How an Antibody Meets a Glycine-Flanked Aromatic Loop

How does a binder grip a surface that is greasy in one place, charged in another and loosely built in a third? That is the chemical problem here. The target is a bacterial DUF3237 domain-containing protein. Its site combines strands carrying both nonpolar and charged side chains with a loop in which two neighboring aromatic residues sit among glycines. Nonpolar patches call for close-fitting, nonpolar partners, while buried charges need opposite charges or hydrogen bonds. The binder is an antibody Fv, with a heavy and a light chain. Nothing described here has been made or tested in a laboratory: the structures are computed, and so is every effect on binding.

Target sequence: MDTFELVEFVEPALGEGAYFGGTESQVLGVFETEGEAVADGRARWKAFQASGSTDVAWWIVRVPGEDLARWIADGSNATERVLDLTTNTLVEVH

Starting binder, heavy and light chains: VH: EVQLVESGGDLVKPGGSLKLSCAASRFFIEIYAMSWVRQTPDKRLEWVATISHNGKRIYYPDSVKGRFTISRDNAKNTLYLQMSSLRSEDTAMYYCARDSNAGFEYWGQGTSVTVSS VL: DVVMTQTPLSLPVSLGDQASISCRSSQSLVDYYGNNRLHWYLQKPGQSPKVLMYKASNRASGVSDRFSGSGSGTDFTLKISRVEAEDLGVYFCSQDNRAPLTFGAGTKLELK

In silico complex, binder last:
Amino acid sequence: MDTFELVEFVEPALGEGAYFGGTESQVLGVFETEGEAVADGRARWKAFQASGSTDVAWWIVRVPGEDLARWIADGSNATERVLDLTTNTLVEVH
Amino acid sequence: EVQLVESGGDLVKPGGSLKLSCAASRFFIEIYAMSWVRQTPDKRLEWVATISHNGKRIYYPDSVKGRFTISRDNAKNTLYLQMSSLRSEDTAMYYCARDSNAGFEYWGQGTSVTVSS
Amino acid sequence: DVVMTQTPLSLPVSLGDQASISCRSSQSLVDYYGNNRLHWYLQKPGQSPKVLMYKASNRASGVSDRFSGSGSGTDFTLKISRVEAEDLGVYFCSQDNRAPLTFGAGTKLELK
């Protein structure tokens, strides 16, 4: 039985000369359903957008150990994207 | 299994241009920063460019700044390197890499660029 | 620029030997989170580099526990407890704490 993890990626605003191409990531929770993980991720995405943070952040939902994301939201974007199983691509949700 | 496949390497004359591609499979590049790293004939590794997951942060060393442009097409799951004003010292094997908090986690097989008269 | 100095450049060994490779940086590699942004790669003959160790002491997935990494700040060491034939190749250290990203010149681990 699959579980679903919500993962947060953050690139903090860093000063002079600092490189940040390797992102820090954190598993925020593990859920029994994709829908529960996405709901939590959506709440965090919206809270981040309301915060006025200058960091760069994004969230994904995936099955632990898999590299393909089922869902993604980026703190700088107005829309979220989901895995379309017919094309195996991420597509916008309106 | 994550795969990265570079293409577009060729023999070109000094001053020429070339566009490299890197096709990713089994993961979405829009999650990760992506990088180009080259290995020169003396086998040294030299970082060439990095582009953040959303394309808003881009880094180059001085040796290529103004001549090379990294770009990504997340919908096509493809990374690009546009090279112009090529010089003999740009001769190398060019690798695409997934960049993360674990360094360059995955590398492609490389595509060979030779800049010679 | 952060200069990465590897020693030795060539390391002849017999199978079963312990091996030790040094990497020194011209600046501290400690990042915002307190991590050492020092990584090790192995390039076997005819292959692309592959990540071996990250953030100084963490083994990449699938890497034997015969490999260990240590050090902090500017001084780092990679150790192989018992060299096997599959370990032969060129070892590179790298830093990604500051742009430009830089690599050591490599250490070739080869049979005597």

Residues are numbered sequentially along each chain as shown. On the target, the aromatic pair is Y19 and F20. A nonpolar patch includes L68, A69, L83 and L90. Acidic residues E11, E24, D67 and D74 and basic residues R62 and R81 supply the charge. Each variant is compared with the parent sequence, the best design so far, and replaces it only if it is predicted to do better.

1. What happens when the heavy chain takes F28Y in its first CDR loop and the light chain takes D96Y in its third? Result: predicted affinity is lower for F28Y/D96Y, and the parent sequence stays. Heavy F28 packs against target L68, A69, L83, N88, T89 and L90. Y28 keeps only L68 and L90 from that set, while its side chain gains a hydrogen bond to the backbone of N88. Light D96 packs on Y19, but Y96 makes only slight contact there and with G21 and G22. Perhaps the added hydroxyl suits the mostly nonpolar patch poorly, though the paired mutations cannot be separated.

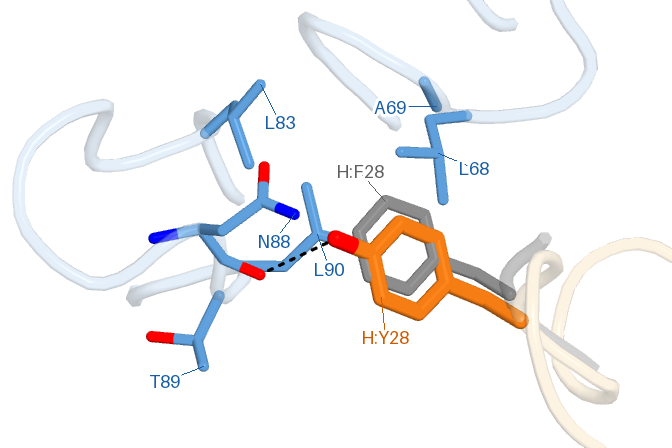
Heavy F28Y, with the old side chain in gray, the new one in orange and target residues L68, A69, L83, N88, T89 and L90 in blue. Each close-up shows one of several predicted models, with close polar atoms joined by dashes; the description keeps to bonds found in a majority of the models.

2. Can larger aromatic side chains serve the heavy chain at two places, Y32W in the first CDR loop and N101Y in the third? Result: predicted affinity is essentially unchanged for Y32W/N101Y, so the parent sequence is kept. Y32 lies near target R62 and D67 with little contact, whereas W32 packs on F9 and T23. N101 packs on T23 and E24; Y101 still packs on E24 and pairs backbone to backbone with T23. The contacts look richer, yet they do not explain why no gain is predicted.

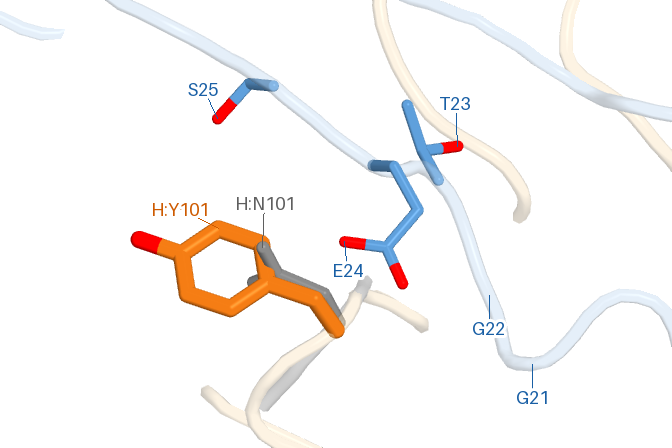
Heavy N101Y beside target residues G21, G22, T23, E24 and S25.

3. What if the acidic side chain at heavy position 30, in the first CDR loop, becomes a flexible nonpolar one through E30M? Result: the modelled interface improves, and E30M joins the parent sequence. E30 forms a salt bridge with target R81 and packs on R81 and I72. M30 gives up the salt bridge but keeps both packing contacts and adds L90. A likely reason is that a nonpolar side chain fits better beside I72 and L90, enough to offset the lost charge pair.

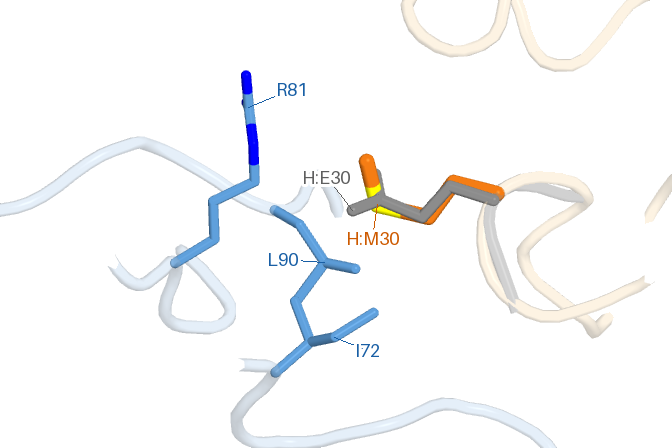
Heavy E30M beside target residues I72, R81 and L90.

4. Does it matter which basic residue stands at heavy position 56, in the second CDR loop, when K56R is made? Result: there is no clear change in predicted affinity, and the parent sequence stands. K56 has no steady contact with the target, and R56 only grazes S76. The mutation also preserves the positive charge, so a small effect is unsurprising.

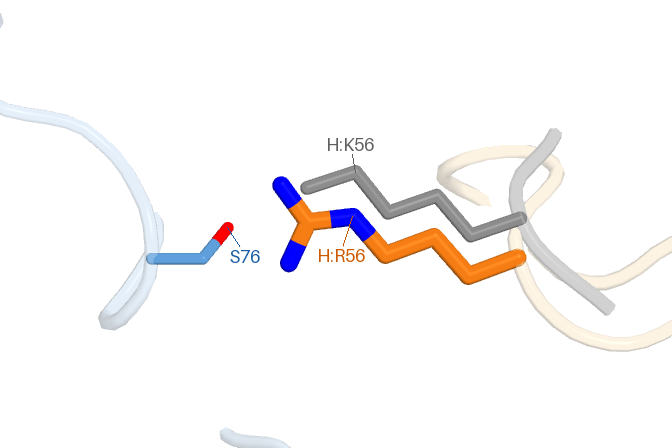
Heavy K56R beside target residue S76.

5. Next door in the same loop, can heavy R57 give way to a nonpolar side chain, R57M? Result: predicted affinity is lower, and the parent sequence is unchanged. R57 forms a salt bridge with target E11 and packs on F20. M57 cannot form the salt bridge and has only a weak contact with F20. Heavy A33 and T50 now pack on F20, but this does not make up the difference. The loss of a positive charge opposite E11 is the probable cause.

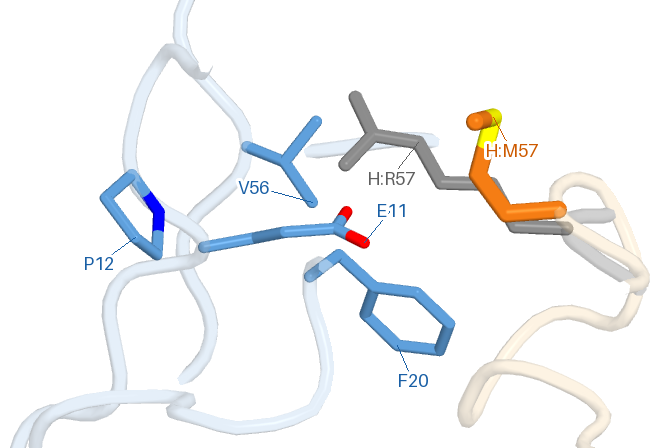
Heavy R57M beside target residues E11, P12, F20 and V56.

6. In the first CDR loop of the light chain, what does Y33R do by exchanging an aromatic ring for a positive charge? Result: the modelled interface deteriorates, and the parent sequence remains. Y33 packs on target P12 and E24. R33 gains a salt bridge with E24 but loses P12, and elsewhere light R98 loses its side-chain hydrogen bond to the backbone of E16. Light R37 and K55 already form salt bridges with E24, so another positive charge may add less than the aromatic ring provided.

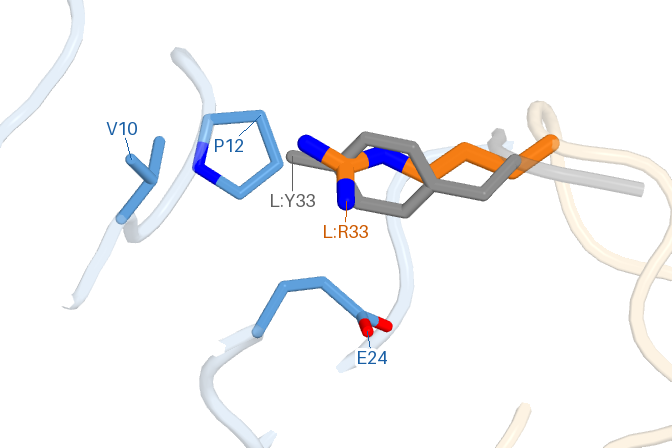
Light Y33R beside target residues V10, P12 and E24.

7. Is one aromatic side chain as good as another at heavy position 59, in the second CDR loop, when Y59W is made? Result: predicted affinity stays about level, and the mutation is not carried forward. Y59 packs on target Y19 and F20, while W59 keeps only Y19. Two light-chain hydrogen bonds also disappear, the backbone pairing of N97 with Y19 and the bond from R98 to the backbone of E16. Retained aromatic packing on Y19 may cushion these losses.

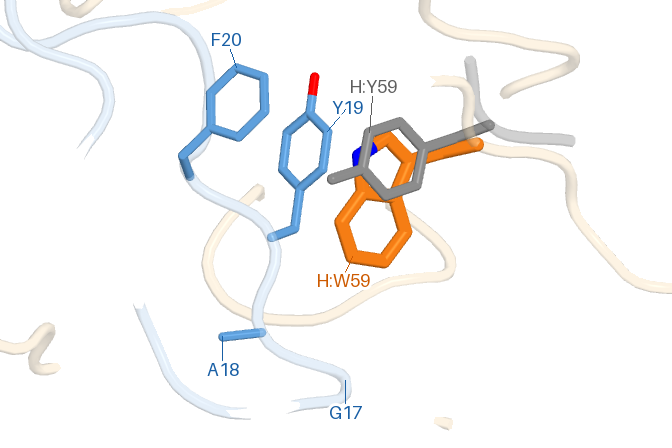
Heavy Y59W beside target residues G17, A18, Y19 and F20.

8. Can the heavy chain manage with smaller polar side chains at two positions, R57Q in the second CDR loop and N101T in the third? Result: predicted affinity is lower for R57Q/N101T, and the parent sequence holds. Q57 loses both the salt bridge with target E11 and the packing on F20. T101 shifts its backbone pairing from T23 to G21, while packing on T23 and E24. Heavy T50 gains packing on F20 and light R37 a hydrogen bond to the backbone of G21, but heavy Y32 loses F9. The missing charge at position 57 is a plausible contributor, although this variant does not isolate it.

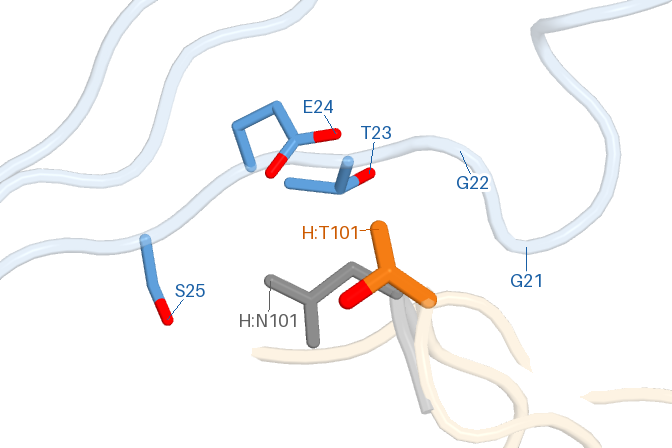
Heavy N101T beside target residues G21, G22, T23, E24 and S25.

9. What follows when heavy T50, in the second CDR loop, loses its hydroxyl in the mutation T50V? Result: the modelled interface improves, and T50V enters the parent sequence. T50 both hydrogen-bonds to and packs on target Y19. V50 gives up that bond but packs on Y19 and F20. Around it, heavy S35 gains a hydrogen bond to Y19, and heavy W47 and D99 pack on Y19, while heavy Y59 no longer does. The nonpolar valine probably suits the aromatic pair better than threonine.

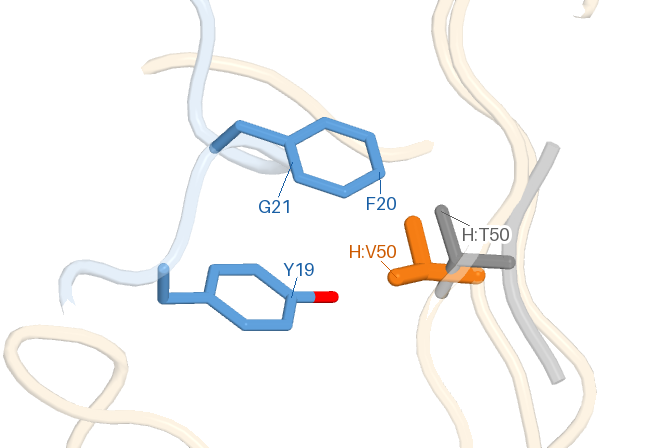
Heavy T50V beside target residues Y19, F20 and G21.

10. At heavy position 101, in the third CDR loop, what does N101D do by swapping a neutral amide for a negative charge of similar size? Result: predicted affinity is lower, and the parent sequence is retained. N101 pairs backbone to backbone with target T23, hydrogen-bonds to E24 and packs on it. D101 keeps the backbone pairing, packs on T23 and E24, and gains a hydrogen bond to the backbone of S25. It loses the hydrogen bond to E24, however, and repulsion between the two negative charges likely explains the decline.

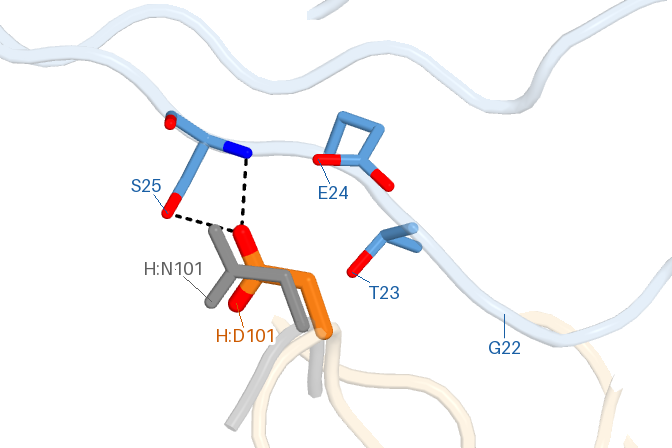
Heavy N101D beside target residues G22, T23, E24 and S25.

11. Can two side chains be trimmed at once, with I31V in the first heavy CDR loop and D96S in the third light one? Result: predicted affinity is higher for I31V/D96S, and both mutations enter the parent sequence. V31 keeps everything I31 has: packing on target F9 and I60, and a hydrogen bond from its backbone to W58. S96, like D96, packs on Y19. Elsewhere, heavy Y32 gains a hydrogen bond to R62. The direct contacts barely differ, so they do not show which mutation helps.

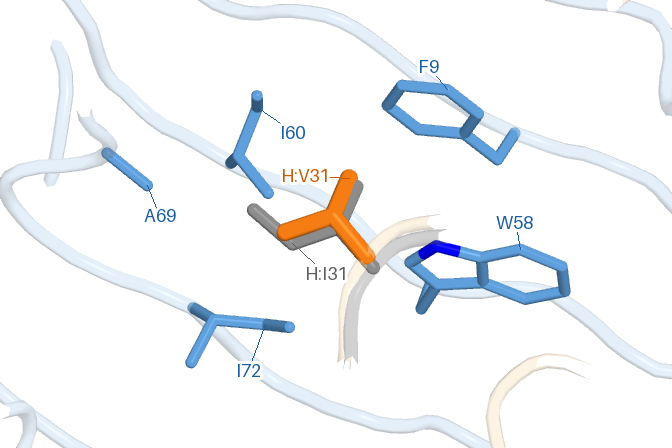
Heavy I31V beside target residues F9, W58, I60, A69 and I72.

12. Does the side chain of light N97, in the third CDR loop, matter when it is replaced in N97T? Result: the prediction shows no real difference, and the parent sequence stays. The backbone pairing with target Y19 survives. Heavy Y32 loses its hydrogen bond to R62, and light R98 loses both its hydrogen bond to the backbone of E16 and its packing on G17. Because the listed contact at position 97 is made by the backbone, a modest side-chain change may be tolerated.

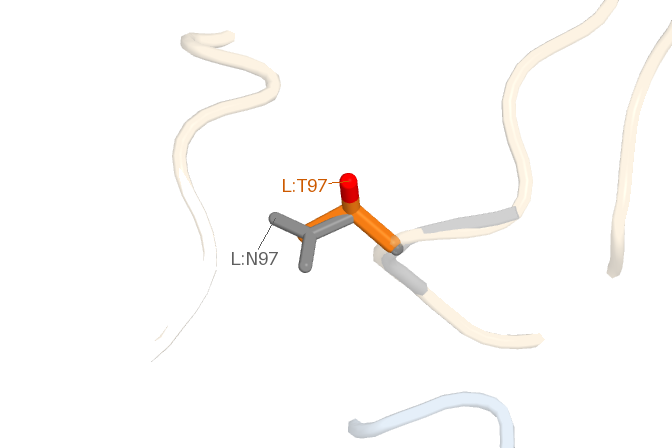
Light N97T, with no target residue close enough to be drawn.

13. How does heavy position 99, in the third CDR loop, respond to a longer side chain of the same charge, D99E? Result: predicted affinity is practically the same, and the parent sequence is kept. Both D99 and E99 hydrogen-bond to target Y19 and pack on Y19 and G21. Heavy N101 also gains a hydrogen bond to E24. The shared negative charge may be why the extra length matters little.

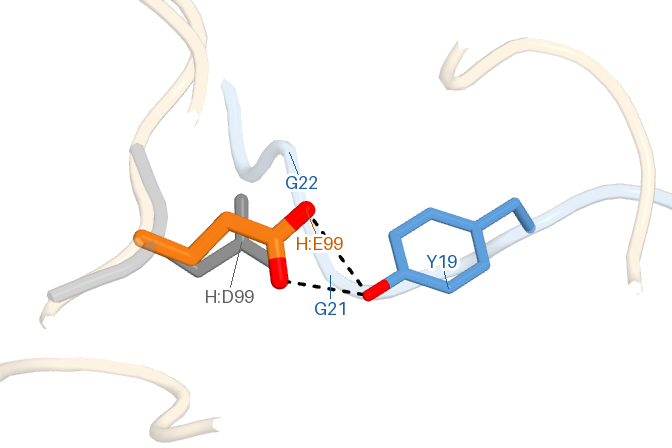
Heavy D99E beside target residues Y19, G21 and G22.

14. What becomes of the interface when a bulky ring enters the second heavy CDR loop as S52W and the third light loop takes N97V? Result: predicted affinity is far lower for S52W/N97V, and the parent sequence remains. S52 packs on target F20, but W52 packs on E11 instead, and heavy R57 loses its salt bridge with E11. V97 loses the backbone pairing with Y19 and merely brushes it. Heavy S35 and W47 also lose their contacts with Y19, while light Y32 gains packing on P12. The tryptophan's size may disrupt its surroundings, but the pair leaves the blame undivided.

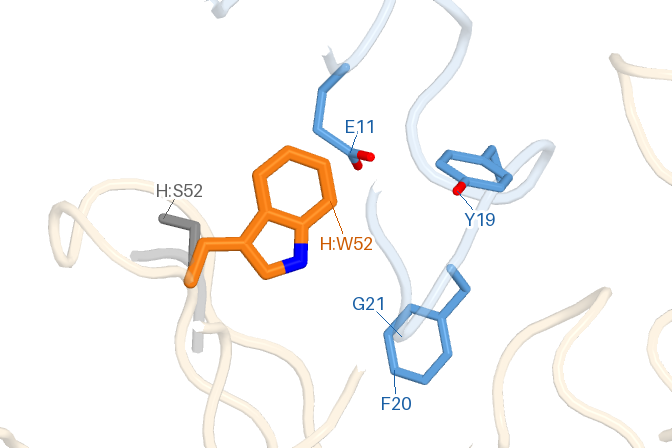
Heavy S52W beside target residues E11, Y19, F20 and G21.

15. Back at heavy position 99, what if the shape is nearly kept but the charge removed, with D99N? Result: the modelled interface deteriorates, and the parent sequence stands. N99 still hydrogen-bonds to target Y19 and packs on G21, but no longer packs on Y19. Heavy S35 and W47 and the backbone of light N97 also lose their contacts with Y19. Set beside D99E, this suggests that the negative charge matters here.

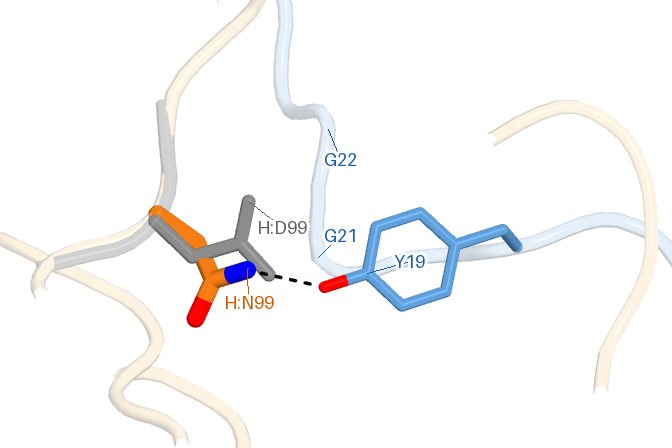
Heavy D99N beside target residues Y19, G21 and G22.

The overall best design therefore carries heavy E30M, I31V and T50V with light D96S. Its predicted affinity is far higher than that of the starting binder.

Final binder, heavy and light chains: VH: EVQLVESGGDLVKPGGSLKLSCAASRFFIMVYAMSWVRQTPDKRLEWVAVISHNGKRIYYPDSVKGRFTISRDNAKNTLYLQMSSLRSEDTAMYYCARDSNAGFEYWGQGTSVTVSS VL: DVVMTQTPLSLPVSLGDQASISCRSSQSLVDYYGNNRLHWYLQKPGQSPKVLMYKASNRASGVSDRFSGSGSGTDFTLKISRVEAEDLGVYFCSQSNRAPLTFGAGTKLELK

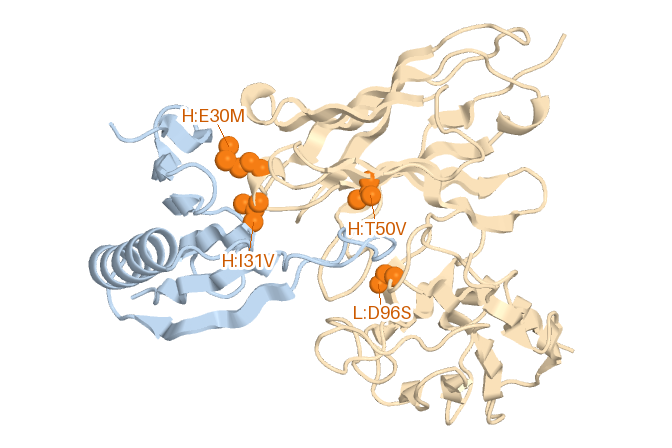
The whole final complex, with the target in pale blue, the binder in pale orange and the side chains that differ from the start as orange spheres.

What does this target want from a binder? Around Y19 and F20, the predictions favor a small nonpolar side chain at heavy 50, an acid at heavy 99 and an aromatic at heavy 59, where tyrosine and tryptophan fare alike. Against the nonpolar patch, they favor methionine over glutamate at heavy 30. Phenylalanine at heavy 28 looks well placed, though its replacement was tried only alongside another mutation.

Charge has to be matched locally. Arginine at heavy 57 is favored opposite E11, and methionine there is predicted to cost affinity. Near E24, asparagine at heavy 101 is preferred to aspartate, while tyrosine at light 33 is preferred to arginine even though arginine gains a salt bridge. Heavy R98, facing D67, and light R37 and K55, facing E24, form modelled salt bridges that no variant tests directly.

Some lessons stay tentative. Valine at heavy 31 and serine at light 96 arrive together in an improved design, so neither can claim the gain. Light 97 tolerates threonine and seems to serve mainly through its backbone. Tryptophan at heavy 52 is best avoided on present evidence, although it was modelled only with valine at light 97. Overall, the predictions favor nonpolar contact where the target is nonpolar, opposite charges where it is acidic, and caution in trading an established contact for a new one.